Student: What surface does this nanobody cover? Its target is a WXG100 family type VII secretion target from Cyanophyceae.

The target sequence is: MSEYDQRQLHLMSEYIKEFEQGKLKLESLIDTLEALMVSLQTTEASWKDAFESEWWTLEQLYAVALEQSETNLLSSSRDAIDETIVNMKHLLGEVLSPKAALGV

The starting nanobody is: QVQLVESGGGLVRPGGSLRLSCAASGSTVRLLFGGWYRQAPGKQRELVARINYDDSTDYADSVKGRFTISRDNAKNAVYLQMNSLKPEDTAVYYCNALVESDRIRKYWGQGTQVTVSS

Predicted starting complex, target first:
């Protein structure tokens, strides 16, 4: 995995942390993750497909929240958002692991 | 409890057609959006088609022009019309959807086998 891709993946992790800390809005997280994900050059296609599926889930949850802004839709979607964030962090942890560098 | 119920798989000859159905079961549910993924033996799971919350659609390049995704909101169902089937389409097809009940959650179906063989 290239040094460029490693930097991009670390940035993805950092933006997810900022979102969890309330420093980044969901829309900004979605847009930033898309740009970083598309920029990856040497990361395995299977990993990119798995991450894109989680990103797509966030995009759809955001669209639902926009449509129903007068309700507590973000609170009704909270479990799904949290699960998606956990899955993204798991995927990033796996691809950035020293064990991934050894091919295991 | 909410479950995604898949149907419509089977064995067909090359050039044949199948229609997959995926319906959200349960009391007082609404299917918000969904899609179809497939996994052939020894291969990674891949996106086939999905229909977004705004009714726009995404297709894998390998199925464009042959497969059509649609939904019926009254039945809380998503459909995949598969035409001009090829042996390369042989896989287990999985439905994935966001469903609203008391909360919004993502569900996966258990899969339905599609086999295209002479």
């Amino acid at each position: 995995m290239s040094e460029y891709d490693q930097r991009q993946l670390h940035l993805m992790s950092e933006y997810i942390k900022e979102f969890e800390q309330g420093k980044l809005k969901l829309e900004s997280l979605i847009d930033t993750l898309e740009a970083l994900m598309v920029s990856l050059q040497t990361t395995e296609a299977s990993w990119k497909d798995a991450f894109e599926s989680e990103w797509w889930t966030l995009e759809q949850l955001y669209a639902v929240a926009l449509e129903q802004s007068e309700t507590n839709l973000l609170s009704s979607s909270r479990d799904a958002i949290d699960e998606t964030i956990v899955n993204m962090k798991h995927l990033l942890g796996e691809v950035l692991s020293p064990k991934a560098a050894l091919g295991v | 409890q909410v479950q995604l119920v898949e149907s419509g798989g089977g064995l067909v000859r090359p050039g044949g057609s199948l229609r997959l159905s995926c319906a959200a079961s349960g009391s007082t549910v609404r299917l918000l959006f969904g899609g179809w993924y497939r996994q052939a033996p020894g291969k990674q799971r891949e996106l086939v088609a999905r229909i977004n919350y705004d009714d726009s659609t995404d297709y894998a390049d390998s199925v464009k022009g042959r497969f059509t995704i649609s939904r019926d909101n009254a039945k809380n169902a998503v459909y995949l019309q598969m035409n001009s089937l090829k042996p390369e389409d042989t896989a287990v097809y999985y439905c994935n959807a966001l469903v609203e009940s008391d909360r919004i959650r993502k569900y996966w179906g258990q899969g339905t086998q599609v086999t295209v063989s002479s």

Tutor: It covers a mostly helical face, with the target's Trp56, Leu61 and Val64 set among polar residues and acids such as Glu52, Glu54 and Asp79. Numbering runs sequentially along each chain, not by an antibody scheme. All structures and binding effects here are computed, not measured.

Student: What happens with the binder changes N52G in CDR2 and R103K and I104L in CDR3?

Tutor: Predicted binding is stronger, and this variant becomes the reference. Gly52 gives up asparagine's hydrogen bond to the target's Trp56, and Lys103 does not hold arginine's salt bridge to Asp79. Leu104 loses a backbone hydrogen bond to the target's Ser76 but packs against Ser76, Ser77 and Ala80. Meanwhile the binder's Phe33 gains contact with Thr57 and Leu61. Better packing may outweigh the lost polar bonds, though no single change can be credited.

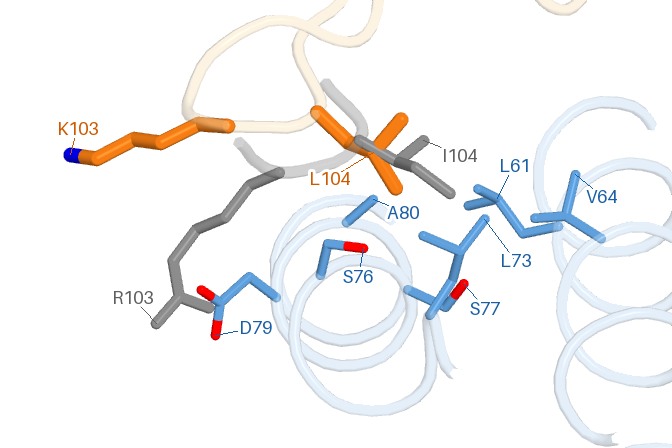
I104L and R103K near the target's Ser76, Ser77, Asp79 and Ala80, with old side chains gray, new ones orange and target residues blue. Dashes in these pictures mark polar contacts in a single prediction; a bond that most other predictions lack is treated as absent in the text.

Student: And G52Y with L104I?

Tutor: These are predicted to impair binding greatly, with no reliable pose to inspect. Gly52 only grazes the target's Trp56 and Gln60, so a bulky ring may be awkward there, but the effect of restoring Ile104 cannot be separated.

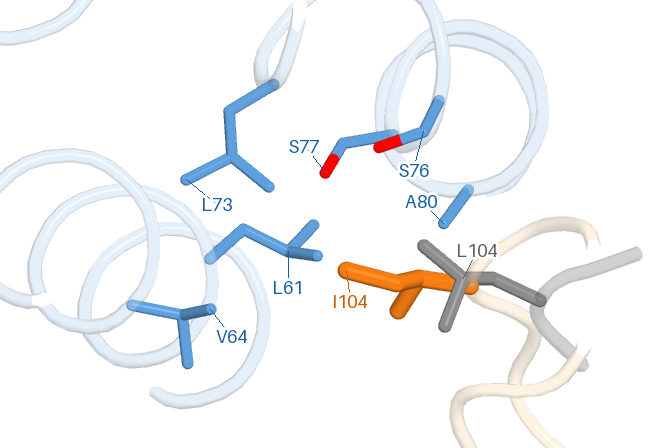
L104I beside the target's Ser76, Ser77 and Ala80.

Student: What if G52Y is paired with L32H, in CDR1?

Tutor: Predicted binding is again much weaker, and the pose is uncertain. Histidine is more polar than Leu32, which rests against the target's Val64. Still, the change shared with the previous variant puts suspicion on Tyr52.

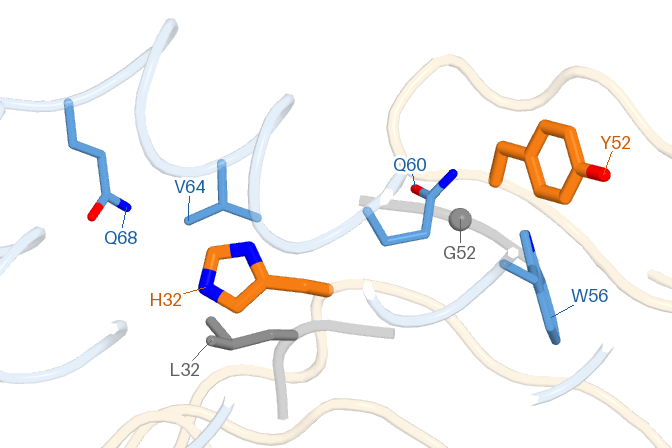
G52Y and L32H with the target's Trp56, Gln60 and Val64.

Student: How about F33Y in CDR1 with K106L in CDR3?

Tutor: The pair is predicted to impair binding severely, and the pose shifts. Tyr33 keeps contact with the target's Trp56 and Gln60 and hydrogen-bonds to Thr57, but loses Leu61. Uncharged Leu106 forfeits lysine's salt bridge to the target's Glu54 and its hydrogen bond to Thr57. Either loss could matter.

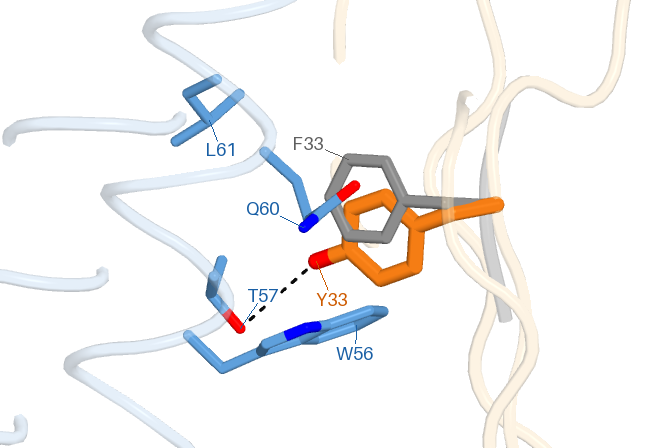
F33Y among the target's Trp56, Thr57, Gln60 and Leu61.

Student: Suppose Lys106 stays, and F33Y comes with L32F?

Tutor: Predicted binding is weaker. Phe32 lies against the target's Val64 as leucine does, while Tyr33 again bonds to Thr57 and loses Leu61. The added hydroxyl may hold the ring away from that nonpolar side chain.

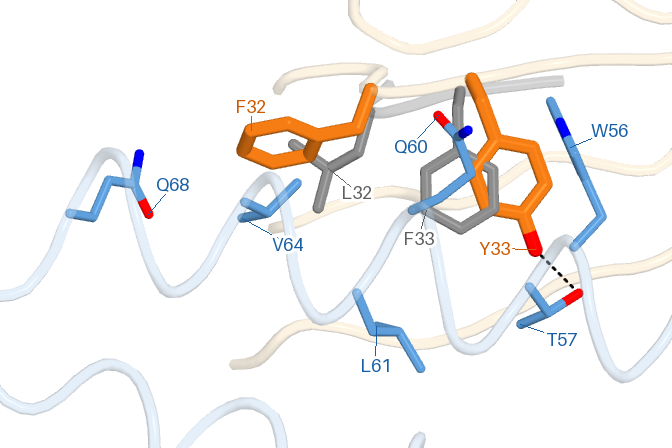
F33Y and L32F near the target's Trp56, Thr57, Leu61 and Val64.

Student: What do Y53V in CDR2 and L98I in CDR3 do?

Tutor: They are predicted to improve binding, and both enter the reference. Val53 keeps the backbone hydrogen bond to the target's Gln60 and the packing with Val64, shedding tyrosine's contacts with Ala63 and Glu67. Ile98 meets the target's Leu61 as leucine does. Elsewhere, the binder's Leu104 gains a backbone bond to Ser76, and its Lys106 loses the bond to Thr57. Tyrosine's extra reach seems dispensable, but the source of the gain is unclear.

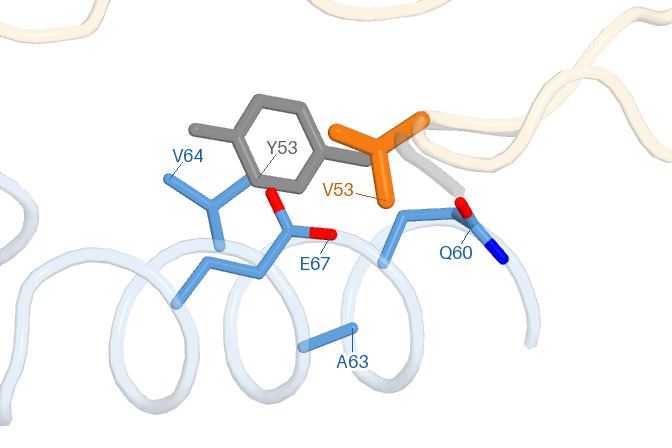
Y53V beside the target's Gln60, Ala63, Val64 and Glu67.

Student: And R50L with V53I, both in CDR2?

Tutor: Predicted binding is far weaker. Ile53 preserves valine's contacts. Leu50 still lies against the target's Trp56, but cannot form arginine's salt bridge with Glu52, which makes it the likelier cause.

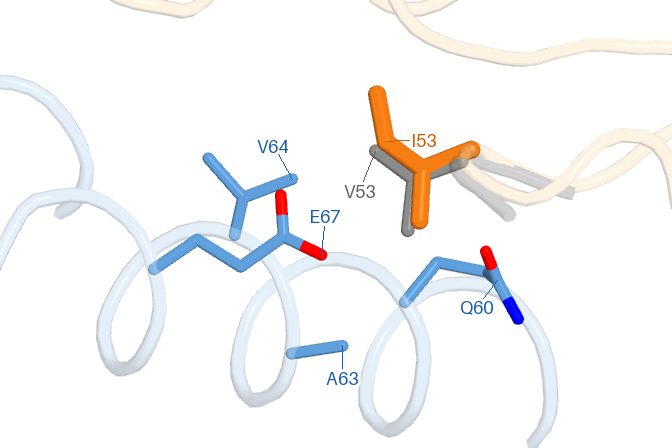
V53I next to the target's Gln60 and Val64.

Student: What about R50K with K103E?

Tutor: Together they are predicted to impair binding greatly. Lys50 keeps the charge and the contact with the target's Trp56, yet misses Glu52, perhaps because it lacks arginine's reach and broad bonding tip. In the current reference Lys103 forms a salt bridge with the target's Asp79, and Glu103 puts a like charge beside that acid. Both changes may contribute.

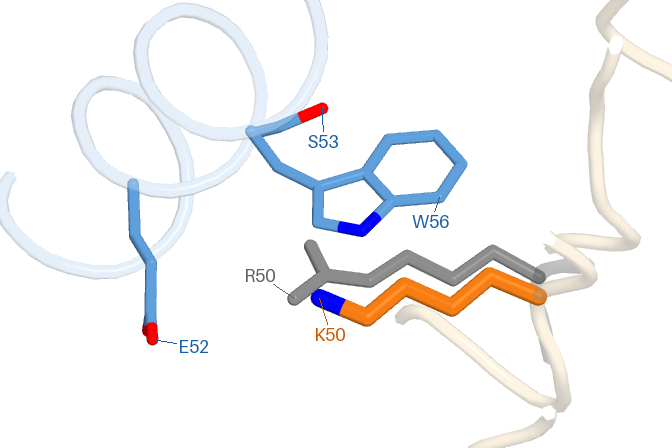
R50K near the target's Glu52, Ser53 and Trp56.

Student: How does F33L fare with I51A and D58T in CDR2?

Tutor: Predicted binding is much weaker, and no dependable pose emerges. The reference's Phe33 now spans the target's Trp56, Thr57, Gln60, Leu61 and Val64, whereas its Ile51 and Asp58 only brush Trp56. Losing the ring is a plausible cause, though the other changes could disturb the binder's own structure.

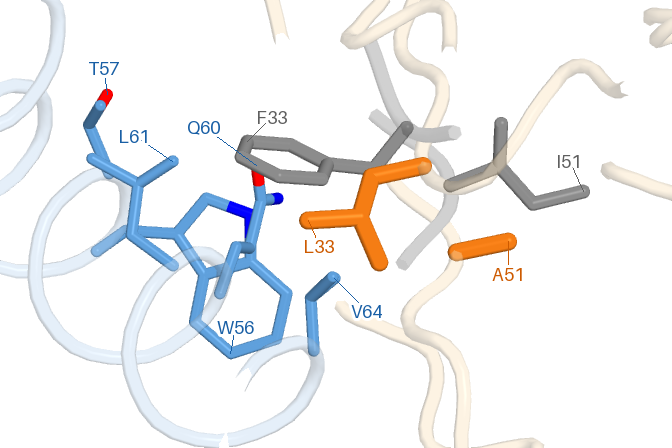
F33L and I51A with the target's Trp56, Gln60 and Leu61.

Student: And F33I with I98E?

Tutor: This variant is also predicted to impair binding severely, leaving the pose unresolved. Both original side chains touch the target's Leu61. Isoleucine offers less surface than a ring, and glutamate brings charge to a nonpolar contact, so either could be responsible.

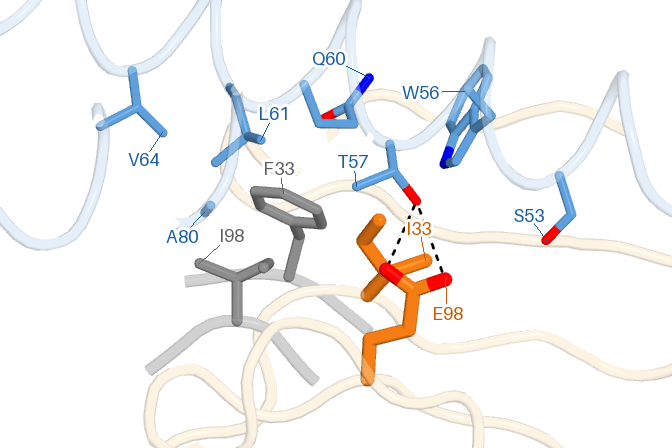
F33I and I98E around the target's Trp56, Thr57 and Leu61.

Student: What comes of F33Y with G52W?

Tutor: Predicted binding is far weaker, without a trustworthy pose. Both changes add bulk near the target's Trp56 and Gln60, so crowding is possible, but that is only an inference.

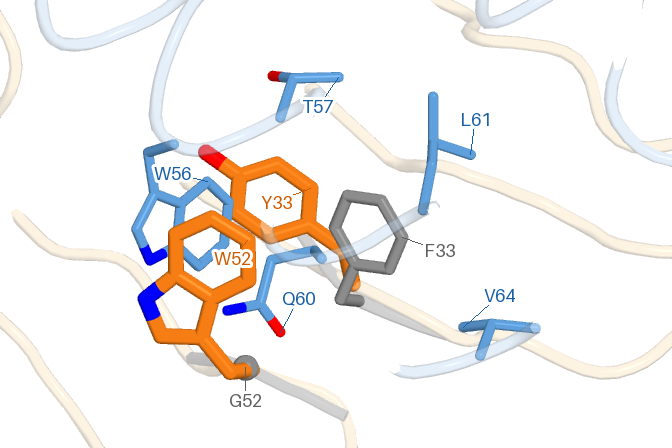
F33Y and G52W, with the variant laid onto the reference pose, near the target's Trp56 and Gln60.

Student: And the smaller side chains of F33S and I98T?

Tutor: They are predicted to impair binding greatly, and the nanobody cannot be placed with confidence. Small hydroxyl-bearing residues would probably leave the target's Leu61 poorly covered.

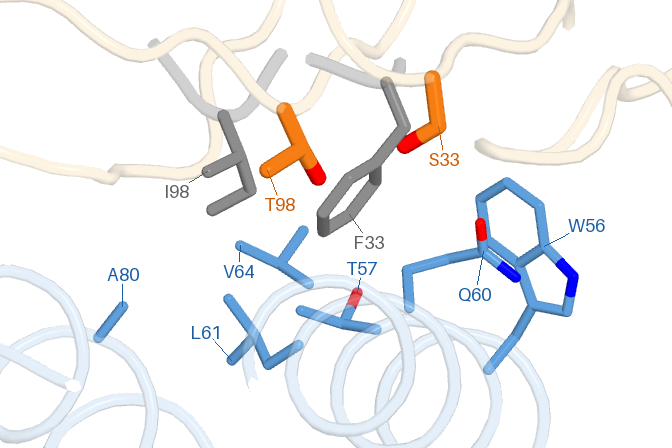
F33S and I98T near the target's Trp56, Leu61 and Val64.

Student: What about V53Q with E100Q in CDR3?

Tutor: Predicted binding is about the same, so the reference stays. Gln53 retains the backbone bond to the target's Gln60 and packs with Ala63 as well as Val64. Gln100 hydrogen-bonds to the target's Gln68 just as glutamate does. Neither bond needs the original side chain, which may explain the tolerance.

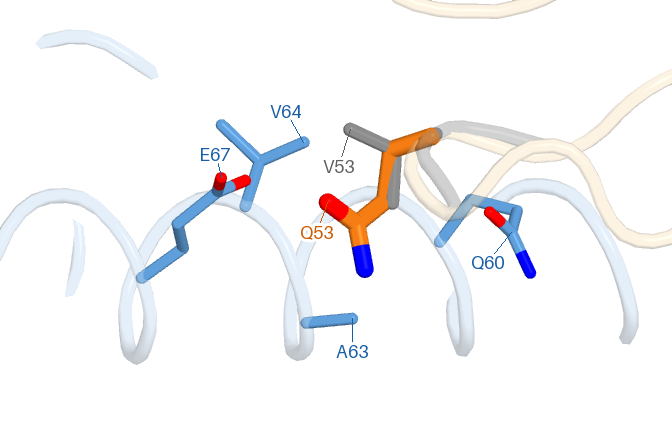
V53Q alongside the target's Gln60, Ala63 and Val64.

Student: How do R30Y in CDR1 and K103Y do?

Tutor: Predicted binding is weaker. Arg30 only skims the target's Gln68, and Tyr30 makes no lasting contact. The clearer loss is at binder position 103, where tyrosine drops the salt bridge to Asp79 and merely grazes Ser76.

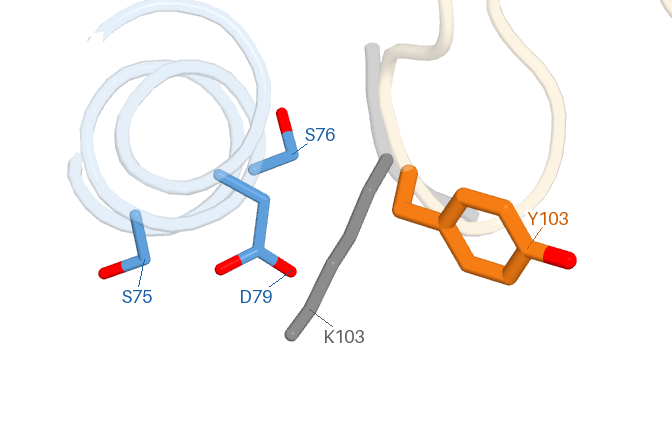
K103Y by the target's Ser75, Ser76 and Asp79.

Student: And L104I with K106R?

Tutor: The pair is predicted to improve binding and is carried into the reference. Ile104 matches leucine's backbone bond to the target's Ser76 and its packing with Ser76 and Ser77. Arg106 keeps the salt bridge to the target's Glu54 and adds a hydrogen bond to Thr84. Arginine's ability to engage several partners may supply the gain, although it is not tested alone.

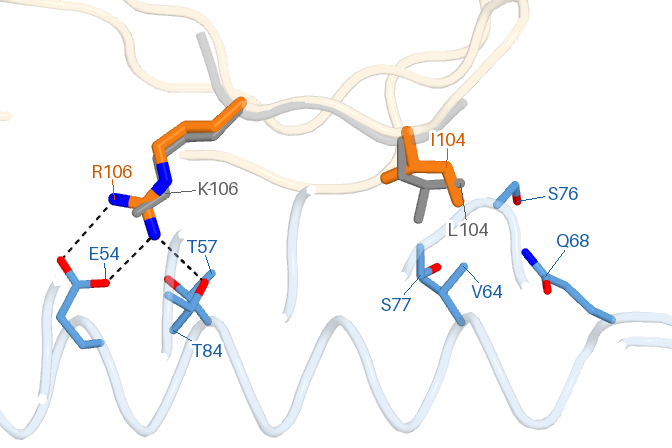
L104I and K106R with the target's Glu54, Ser76, Ser77 and Thr84.

Student: What happens with K103I and R106F?

Tutor: They are predicted to impair binding. Ile103 makes only glancing contact with the target's Ser76 and Asp79. Phe106 settles against the target's Thr57, Ala80 and Glu83, but the bonds to Glu54 and Thr84 are gone. New packing apparently does not repay the lost salt bridges.

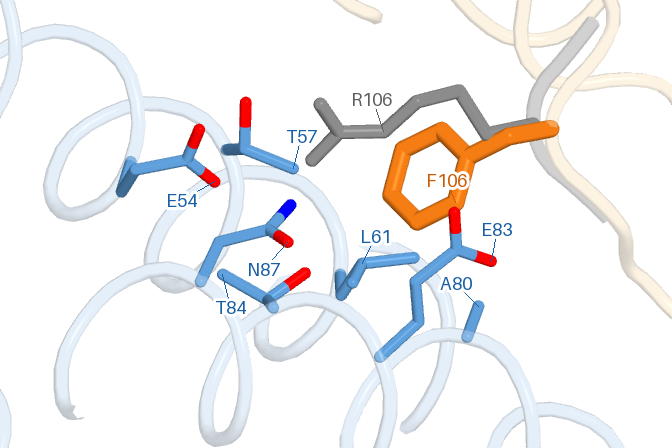
R106F among the target's Glu54, Thr57, Ala80, Glu83 and Thr84.

Student: And G52Y on this reference, with I104V?

Tutor: Predicted binding is weaker. Here Tyr52 does find room against the target's Trp56 and Gln60, so it is not strictly excluded. Val104 keeps isoleucine's contacts, while the binder's Arg106 switches its hydrogen bond from Thr84 to Thr57. These contacts do not clearly explain the decline.

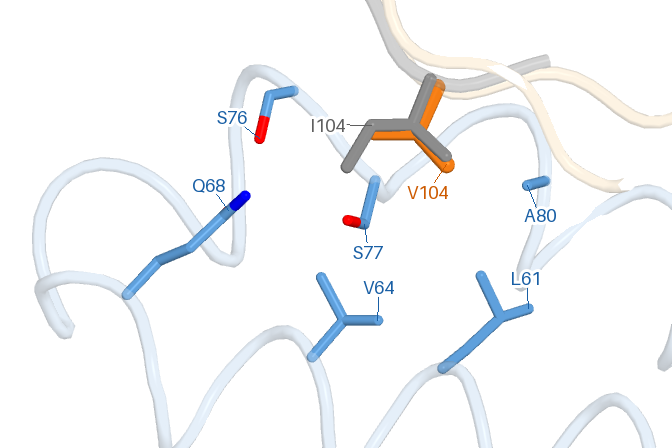
I104V near the target's Ser76, Ser77 and Ala80.

Student: What about L32V with K103T?

Tutor: That combination is predicted to impair binding. The shorter Val32 hardly reaches the target's Val64, and the binder's Phe33 loses its contact there too. Thr103 gives up the salt bridge to Asp79. Both nonpolar contact and charge pairing suffer, so the blame may be shared.

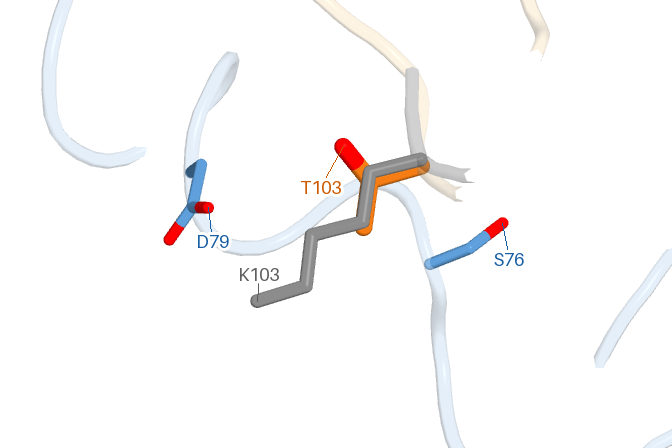
K103T beside the target's Ser76 and Asp79.

Student: And F33Y with I51A?

Tutor: Predicted binding is much weaker. Tyr33 bonds to the target's Thr57 and retains Trp56 and Gln60, but loses Leu61 and Val64. Ala51, like isoleucine, scarcely meets Trp56, so any cost from it is probably indirect.

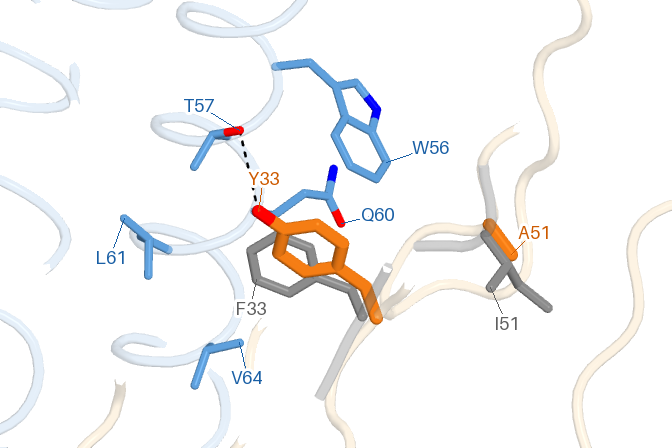
F33Y and I51A with the target's Trp56, Thr57, Leu61 and Val64.

Student: Which design comes out best?

Tutor: The reference carrying N52G, Y53V, L98I, R103K and K106R, with position 104 back at isoleucine. Its predicted binding is far stronger than the starting nanobody's, and its interface is modelled with confidence.

Its sequence is: QVQLVESGGGLVRPGGSLRLSCAASGSTVRLLFGGWYRQAPGKQRELVARIGVDDSTDYADSVKGRFTISRDNAKNAVYLQMNSLKPEDTAVYYCNAIVESDKIRRYWGQGTQVTVSS

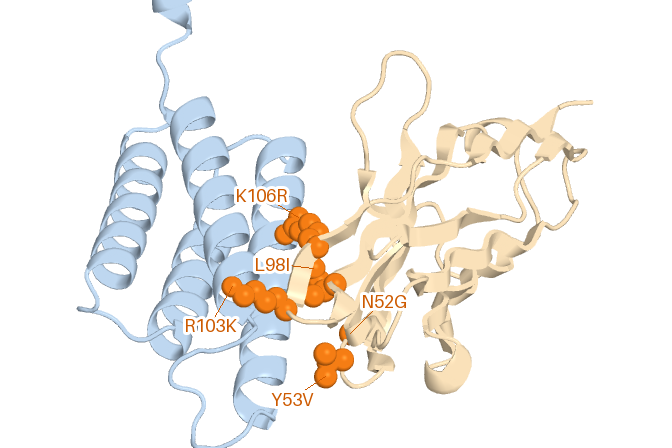
The final complex, with the target pale blue, the binder pale orange and side chains that differ from the start shown as orange spheres.

Student: So what does this target want from a binder?

Tutor: The predictions favor a nonpolar center flanked by positive charges, though changes made in combination leave individual roles inferred. At the center, the binder's Phe33 covers the target's Trp56, Thr57, Gln60, Leu61 and Val64, with Leu32 against Val64 and a nonpolar residue such as Ile98 near Leu61. Around it, the binder's Arg50 pairs with the target's Glu52, Lys103 and the unvaried Arg105 with Asp79, and Arg106 with Glu54 while also bonding to Thr84.

Binder positions 53 and 104 make backbone bonds to the target's Gln60 and Ser76 and seem more forgiving: valine or glutamine suits the former, isoleucine or leucine the latter. Glycine is favored over bulky rings at binder position 52. The predictions argue against replacing Phe33, even with tyrosine, putting polar residues at 98, swapping Arg50 even for lysine, or removing or reversing the positive charges that face the target's acids.